# Side-chain swaps in an antibody Fv against CutA

The target was the divalent-cation tolerance protein CutA from Rhabditida: MSILRVVYITVPNENVANTLARSFVEKKLAACVNIVSNVKSVYEWEGKLSEDNELLLIVKTQQSHLESLQEELKQNHPYEVPEFVALPIDYASEPYGKWMLEQTKNK

The starting Fv, numbered sequentially along each chain, was: VH: EVQLVESGGGVVQPGGSLRLSCVASGFSVSSANMNWVRQAPGKGLEWVAFVRVVGGDKYYAESVRGRFTISRDDSKNTVFLQMDSLRPEDTAIYYCAKQPFNGPRQASLLYFEHWGQGTLVTVSS VL: QSALTQPASVSGSPGQSITISCTGTTSDVISLDFVSWYQQHPGKAPKAIIFDVSKRPSGISNRFSGSKFGNTASLTISGLQAEDEADYYCAALGRNRRILFGGGTKVTVL

Folding the sequences together gives this model.
Amino acid sequence: MSILRVVYITVPNENVANTLARSFVEKKLAACVNIVSNVKSVYEWEGKLSEDNELLLIVKTQQSHLESLQEELKQNHPYEVPEFVALPIDYASEPYGKWMLEQTKNK
Amino acid sequence: EVQLVESGGGVVQPGGSLRLSCVASGFSVSSANMNWVRQAPGKGLEWVAFVRVVGGDKYYAESVRGRFTISRDDSKNTVFLQMDSLRPEDTAIYYCAKQPFNGPRQASLLYFEHWGQGTLVTVSS
Amino acid sequence: QSALTQPASVSGSPGQSITISCTGTTSDVISLDFVSWYQQHPGKAPKAIIFDVSKRPSGISNRFSGSKFGNTASLTISGLQAEDEADYYCAALGRNRRILFGGGTKVTVL
């Protein structure tokens, strides 16, 4: 249970979102990827406030796969520095947590 | 003024090696994604390799993976393409090309905003 | 090169508009939202004429415009002129950070 992770990744459009989500699941780097549309991102760059329309990937995985997941992201994400923020899952229901581990089992 | 000047092309036998250089002026090679793009005689453009600003990661076309190495020397403001195990199908004009770096949340865009004039590599038996 | 299909040639008379298509497959092309177009005259290096689908670099005539719809990007040249006779290439982002070029389109001004 404490080895479970959720990762937040933002992407610029649906094609990138679908490409990454399919790749993560097919390669067993993630058990599930939620794709959340209509995300407004607000940040500052070079002294100017910027706003982008993006999508959010919520990636369910385990700690041992974070480096491989980040490498897959880097290979297939158009940004220079893609967002990759991993949080520990403090609690998952036992059946769901077991399912996550099984879906990311081995390779 | 941004300029890119390639050199190091020539005639080489199959299995040989060459090192191409691209000397930049008007910007630092460490501040831009730098690319090699080739064009075989009478053919279209083929991307070969690039080195990323952030982290210095290197990416290669499948046709050259394991044989070519891109690198840069910031002190000489120069990008290199080391080409080993050359094949006749590597015969091409090799262009150095610069992409802008507009920040970490920007796409690694397909905007090759500056090109050199190219250097010819001929691989013939 | 897989993924990006362009017509081999397009022709038009001076003053006409022509359109060059660039069609992606779903297997290797991540997105056409970053498509760029390059013009190349014989013996010369390529030159960017469109980036990010529809933006023009400084110094590029507004006779050049770009668009996309579905899985196809298009370059339109209006008011066709003799100096527009060149080869034109689209580029798109592919999987594994590959950069994909179309096969090129020769534009002939009649």

Every structure and binding outcome here came from computation rather than experiment.

## 1. Light-chain position 33

Predicted binding deteriorated after swapping D to R at light-chain position 33. In CDR-L1, the aspartate had hydrogen-bonded to the target's N13 and packed against it. Arginine gave no reliable pose, so a poor fit for its length or reversed charge was only an inference. The starting sequence remained the working design.

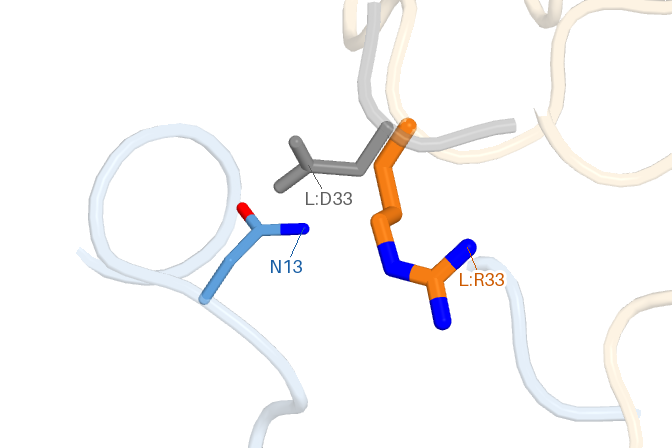
Light-chain D to R at position 33 beside target N13, with the old side chain gray, the new one orange and the target blue. Each close-up shows one of several predicted models, with close polar atoms joined by dashes; only those that persist from model to model count as bonds in the text.

## 2. Heavy-chain position 107

With A to V at heavy-chain position 107, the modelled complex was about as tight as before. This CDR-H3 alanine packed against target P78, and valine reached Y79 too. However, heavy-chain Q106 lost its backbone hydrogen bond with target E80, perhaps cancelling the gain. Alanine stayed.

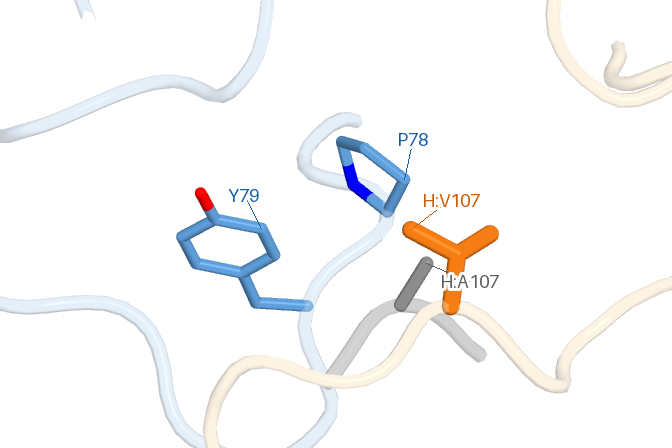
Heavy-chain A to V at position 107, with target P78 and Y79.

## 3. Light-chain position 95

The predicted change in binding for R to M at light-chain position 95 was negligible. The CDR-L3 arginine only grazed target T19 and N76, while methionine packed against N76. The charge apparently mattered little here, and the swap was not kept.

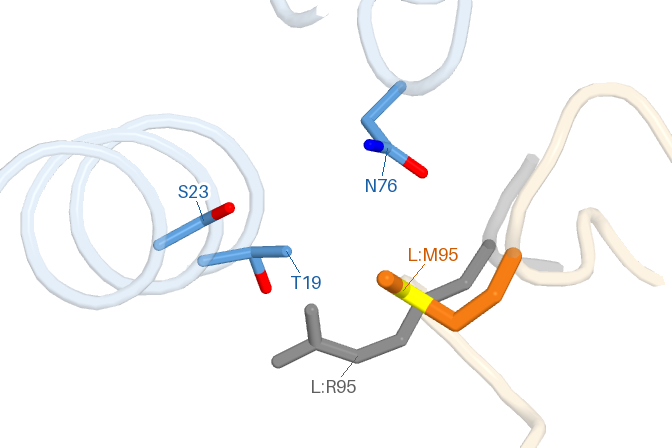
Light-chain R to M at position 95, with target T19, S23 and N76.

## 4. Light-chain position 97

With R to N at light-chain position 97, the target was predicted to be held more tightly. The CDR-L3 arginine had packed against target Q75 and hydrogen-bonded to the Q75 and H77 backbones. Asparagine gave up the packing, kept those bonds and added one to the K74 backbone, suggesting that a short amide suited this stretch of main chain.

Heavy-chain residues gained too: Y59 bonded to the target's K74 backbone, F101 packed against its W45, and R105 bonded to its T10. This became the working design.

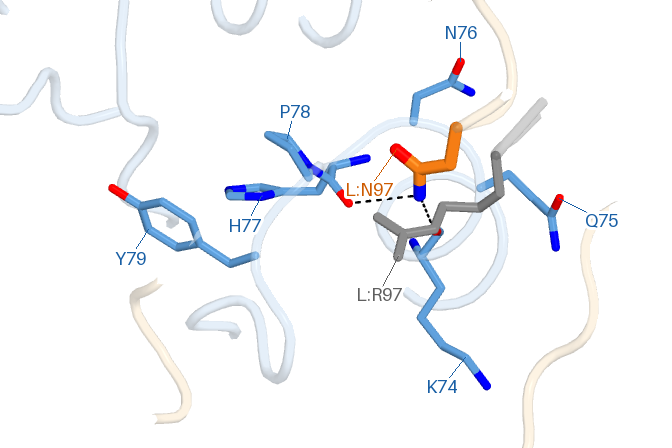
Light-chain R to N at position 97, with target K74 through Y79.

## 5. Heavy-chain position 52

For R to Q at heavy-chain position 52, the model expected binding to fall sharply. In the working design, this CDR-H2 arginine formed a salt bridge with target E80. Neutral glutamine could not supply that pairing, a likely reason why no dependable pose emerged. Arginine stayed.

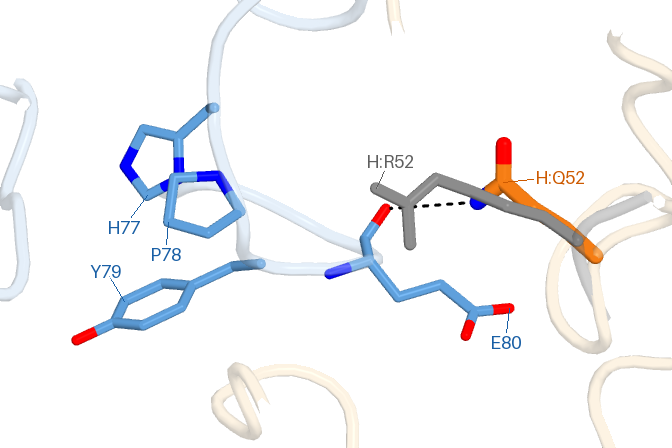
Heavy-chain R to Q at position 52, with target H77 through E80.

## 6. Light-chain positions 30 and 93

Computed binding deteriorated badly after two light-chain swaps, I to Q at position 30 and L to A at position 93. I30 had hydrogen-bonded through its backbone to target N15, and L93 had packed against target P78. The variant could not be placed with confidence. Losing hydrophobic bulk was a plausible cause, but neither swap could be blamed individually. Both were dropped.

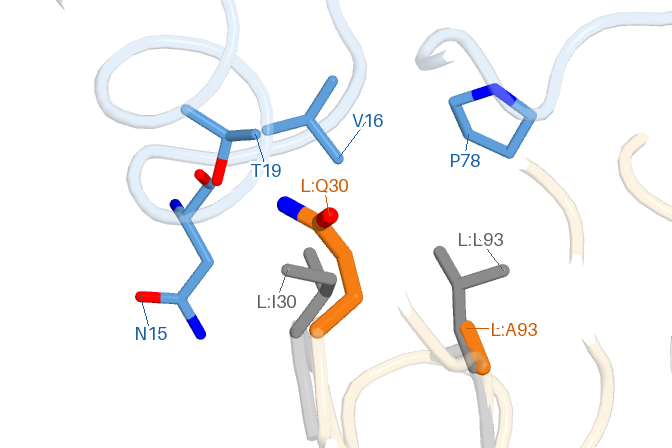
Light-chain I to Q at position 30 and L to A at position 93, overlaid on the earlier pose with target N15, V16, T19 and P78.

## 7. Light-chain position 97

When N to E was introduced at light-chain position 97, the predicted complex was weaker. Asparagine had bonded to the target's K74, Q75 and H77 backbones, whereas glutamate made no consistent contact. A carboxylate cannot donate hydrogen bonds to backbone carbonyls, which may explain this. Heavy-chain Y59 and light-chain N96 also lost their bonds to target K74 and N76, respectively. Despite gains at heavy-chain R52 and light-chain I30, the working design stood.

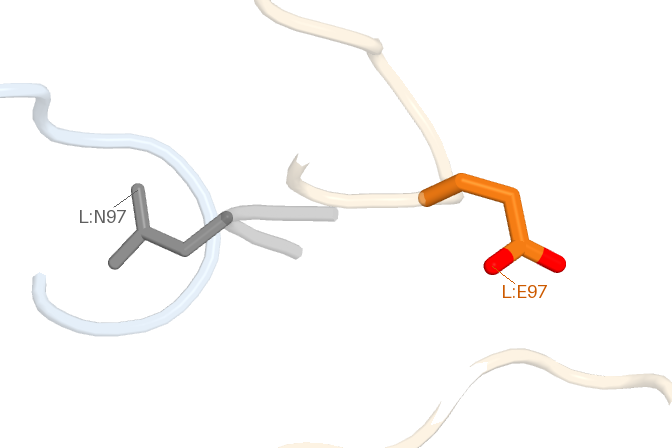
Light-chain N to E at position 97, with the old binder overlaid on the new pose and no target residue near enough to draw.

## 8. Light-chain position 97

The computed effect of N to H at light-chain position 97 was a decrease in binding. Histidine still bonded to the target's K74 and Q75 backbones and added packing on Q75, but missed H77. The heavy-chain Y59 and R105 bonds gained in trial 4 disappeared, although light-chain I30 packed more widely. With arginine, glutamate and histidine all behind asparagine, the site seemed to prefer a compact, neutral donor. Asparagine stayed.

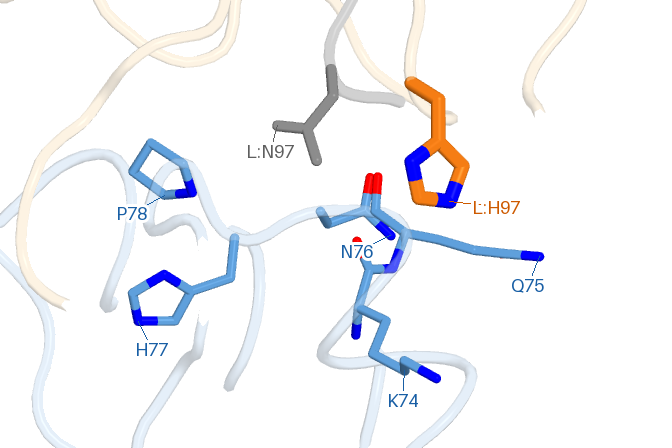
Light-chain N to H at position 97, with target K74 through P78.

## 9. Heavy-chain position 52 and light-chain position 34

With R to Y at heavy-chain position 52 and F to Y at light-chain position 34, the target was expected to be held far more weakly. R52 had paired with target E80, and F34 had packed against target P12 and P78. No trustworthy pose resulted. Removing the salt bridge fitted trial 5, but the added hydroxyl at position 34 could also have contributed. Neither swap was kept.

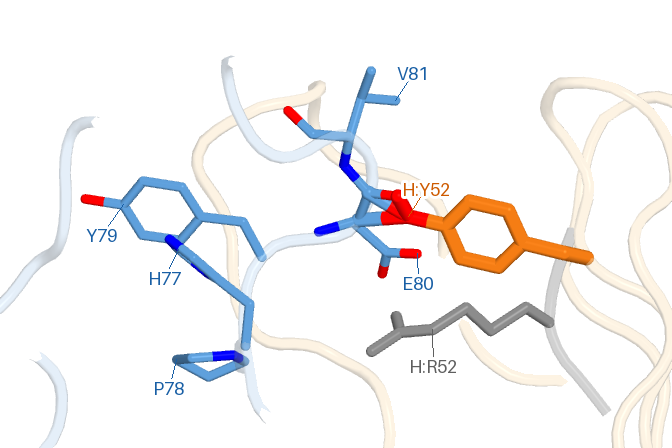
Heavy-chain R to Y at position 52, with target H77 through V81.

## 10. Light-chain position 96

For N to R at light-chain position 96, the model expected binding to rise. The CDR-L3 asparagine had offered only a backbone hydrogen bond to target N76. Arginine preserved it, packed against target Q75 and reached E72 for a salt bridge. Those gains apparently outweighed the nearby positive charge of target K27. The swap joined the working design.

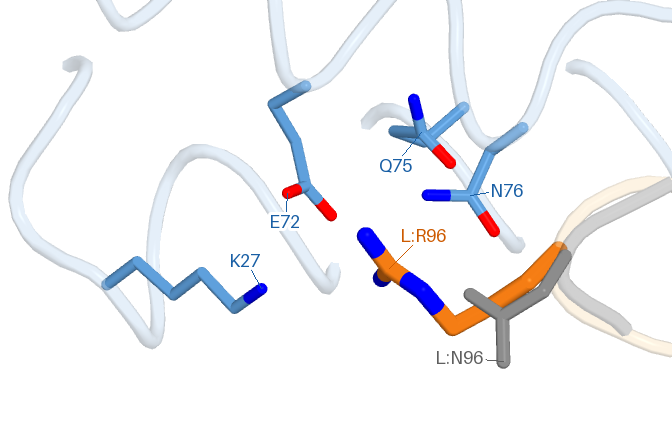
Light-chain N to R at position 96, with target K27, E72, Q75 and N76.

## 11. Light-chain position 34

Modelled binding deteriorated after F to Q at light-chain position 34. The CDR-L1 phenylalanine had rested against target P12, while glutamine found no stable contact. Aromatic rings pack well on proline, and a flexible amide was probably a poor substitute. Heavy-chain residues 52 to 54 gained contacts with target E80, but heavy-chain Y59, R105 and Q106 lost contacts. Phenylalanine stayed.

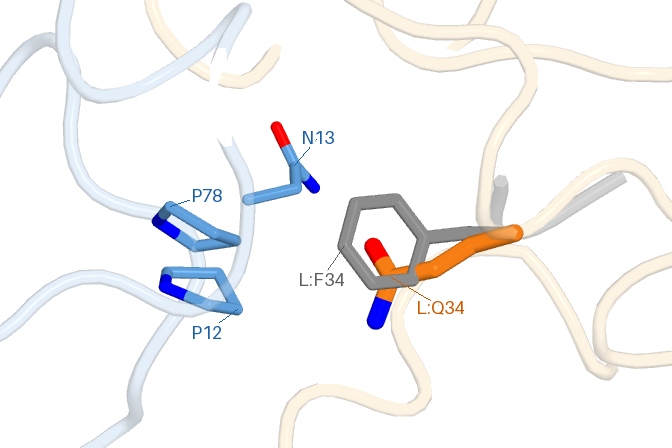
Light-chain F to Q at position 34, with target P12, N13 and P78.

## 12. Heavy-chain positions 102 and 106

When N to R at position 102 and Q to T at position 106 were introduced into the heavy chain, the predicted complex was tighter. In CDR-H3, N102 had bonded through its backbone to target W45, which arginine merely brushed. Threonine retained glutamine's backbone bond with target E80, and light-chain N97 gained packing on target N76. These contacts did not clearly explain the improvement, and neither swap was tested alone. Both were carried forward.

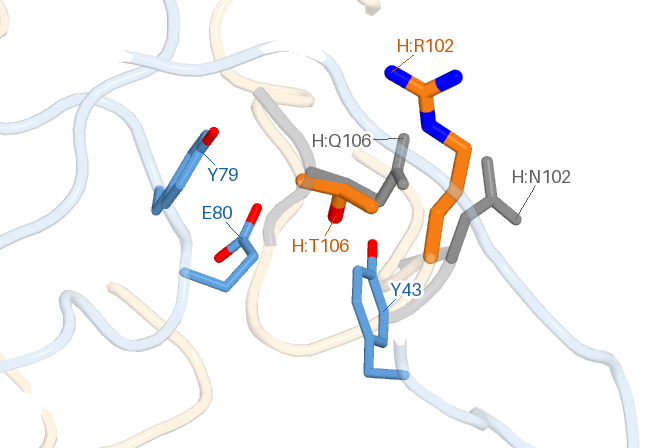
Heavy-chain N to R at position 102 and Q to T at position 106, with target Y43, Y79 and E80.

## 13. Light-chain position 93

The predicted change for L to F at light-chain position 93 was a drop in binding. The CDR-L3 leucine packed against target P78, and phenylalanine spread onto N76 and H77 as well. Yet light-chain N97 lost its packing on target N76, heavy-chain Y59 lost its bond to target K74, and light-chain I30 shifted contacts. The ring may have crowded its neighbours. Leucine stayed.

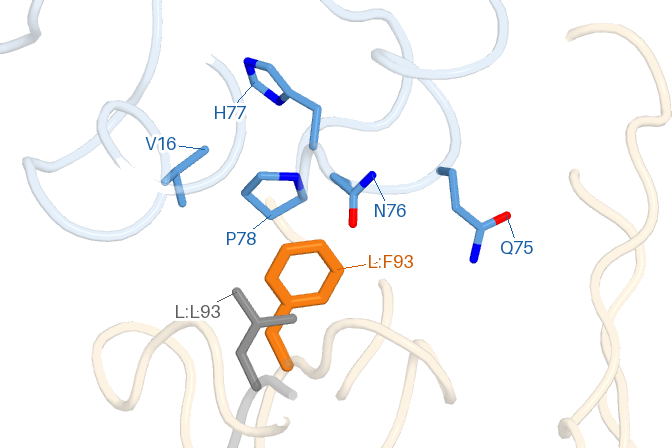
Light-chain L to F at position 93, with target V16 and Q75 through P78.

## 14. Heavy-chain position 102 and light-chain position 30

With R to K at heavy-chain position 102 and I to L at light-chain position 30, the target was predicted to be held more weakly. Lysine restored the backbone bond to target W45, and leucine added target T19 to isoleucine's packing on N15. However, light-chain R96 and N97 lost contacts with target Q75 and N76. That may have outweighed the local gains, though the swaps' effects could not be separated. Both were dropped.

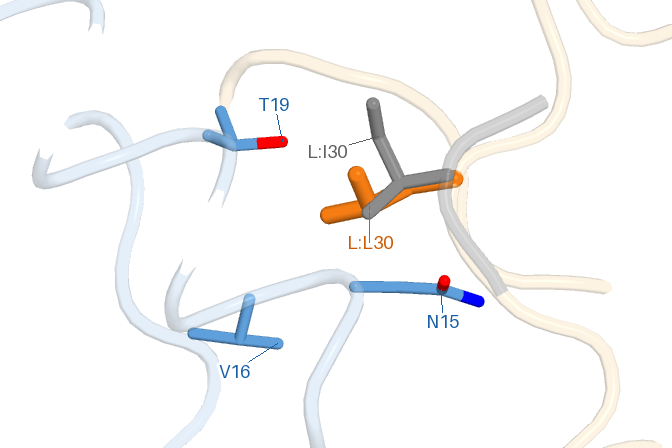
Light-chain I to L at position 30, with target N15, V16 and T19.

## What the predictions favored against CutA

The best design came from trial 12 and carried light-chain R96 and N97 with heavy-chain R102 and T106. Its predicted binding was far better than the start's, with moderate confidence in the modelled interface.

Its sequence was: VH: EVQLVESGGGVVQPGGSLRLSCVASGFSVSSANMNWVRQAPGKGLEWVAFVRVVGGDKYYAESVRGRFTISRDDSKNTVFLQMDSLRPEDTAIYYCAKQPFRGPRTASLLYFEHWGQGTLVTVSS VL: QSALTQPASVSGSPGQSITISCTGTTSDVISLDFVSWYQQHPGKAPKAIIFDVSKRPSGISNRFSGSKFGNTASLTISGLQAEDEADYYCAALGRRNRILFGGGTKVTVL

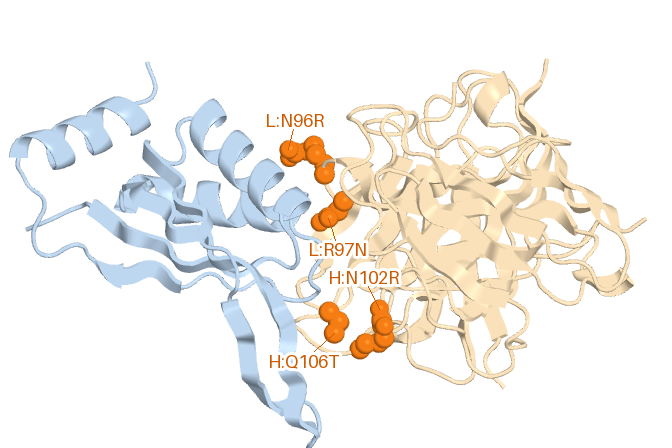
The final complex, with the target pale blue, the binder pale orange and side chains changed from the start as orange spheres.

The predictions centered on the target's E72 to E83 stretch. They favored arginine at heavy-chain 52 facing E80, arginine at light-chain 96 reaching E72, and a compact amide at light-chain 97 for the K74 to H77 backbone. On the light chain, they also favored F34 against target P12 and P78, medium-sized L93 against P78, and D33 beside N13. Heavy-chain P104, on target W45 and V81, and R105, paired with target E54 and E83, also carried the interface but were never varied.

The predictions argued against neutralizing heavy-chain 52 and, on the light chain, against arginine at 33, glutamine at 34, phenylalanine at 93, and charge or a ring at 97. Extra local packing brought no predicted benefit when hydrogen bonds elsewhere gave way.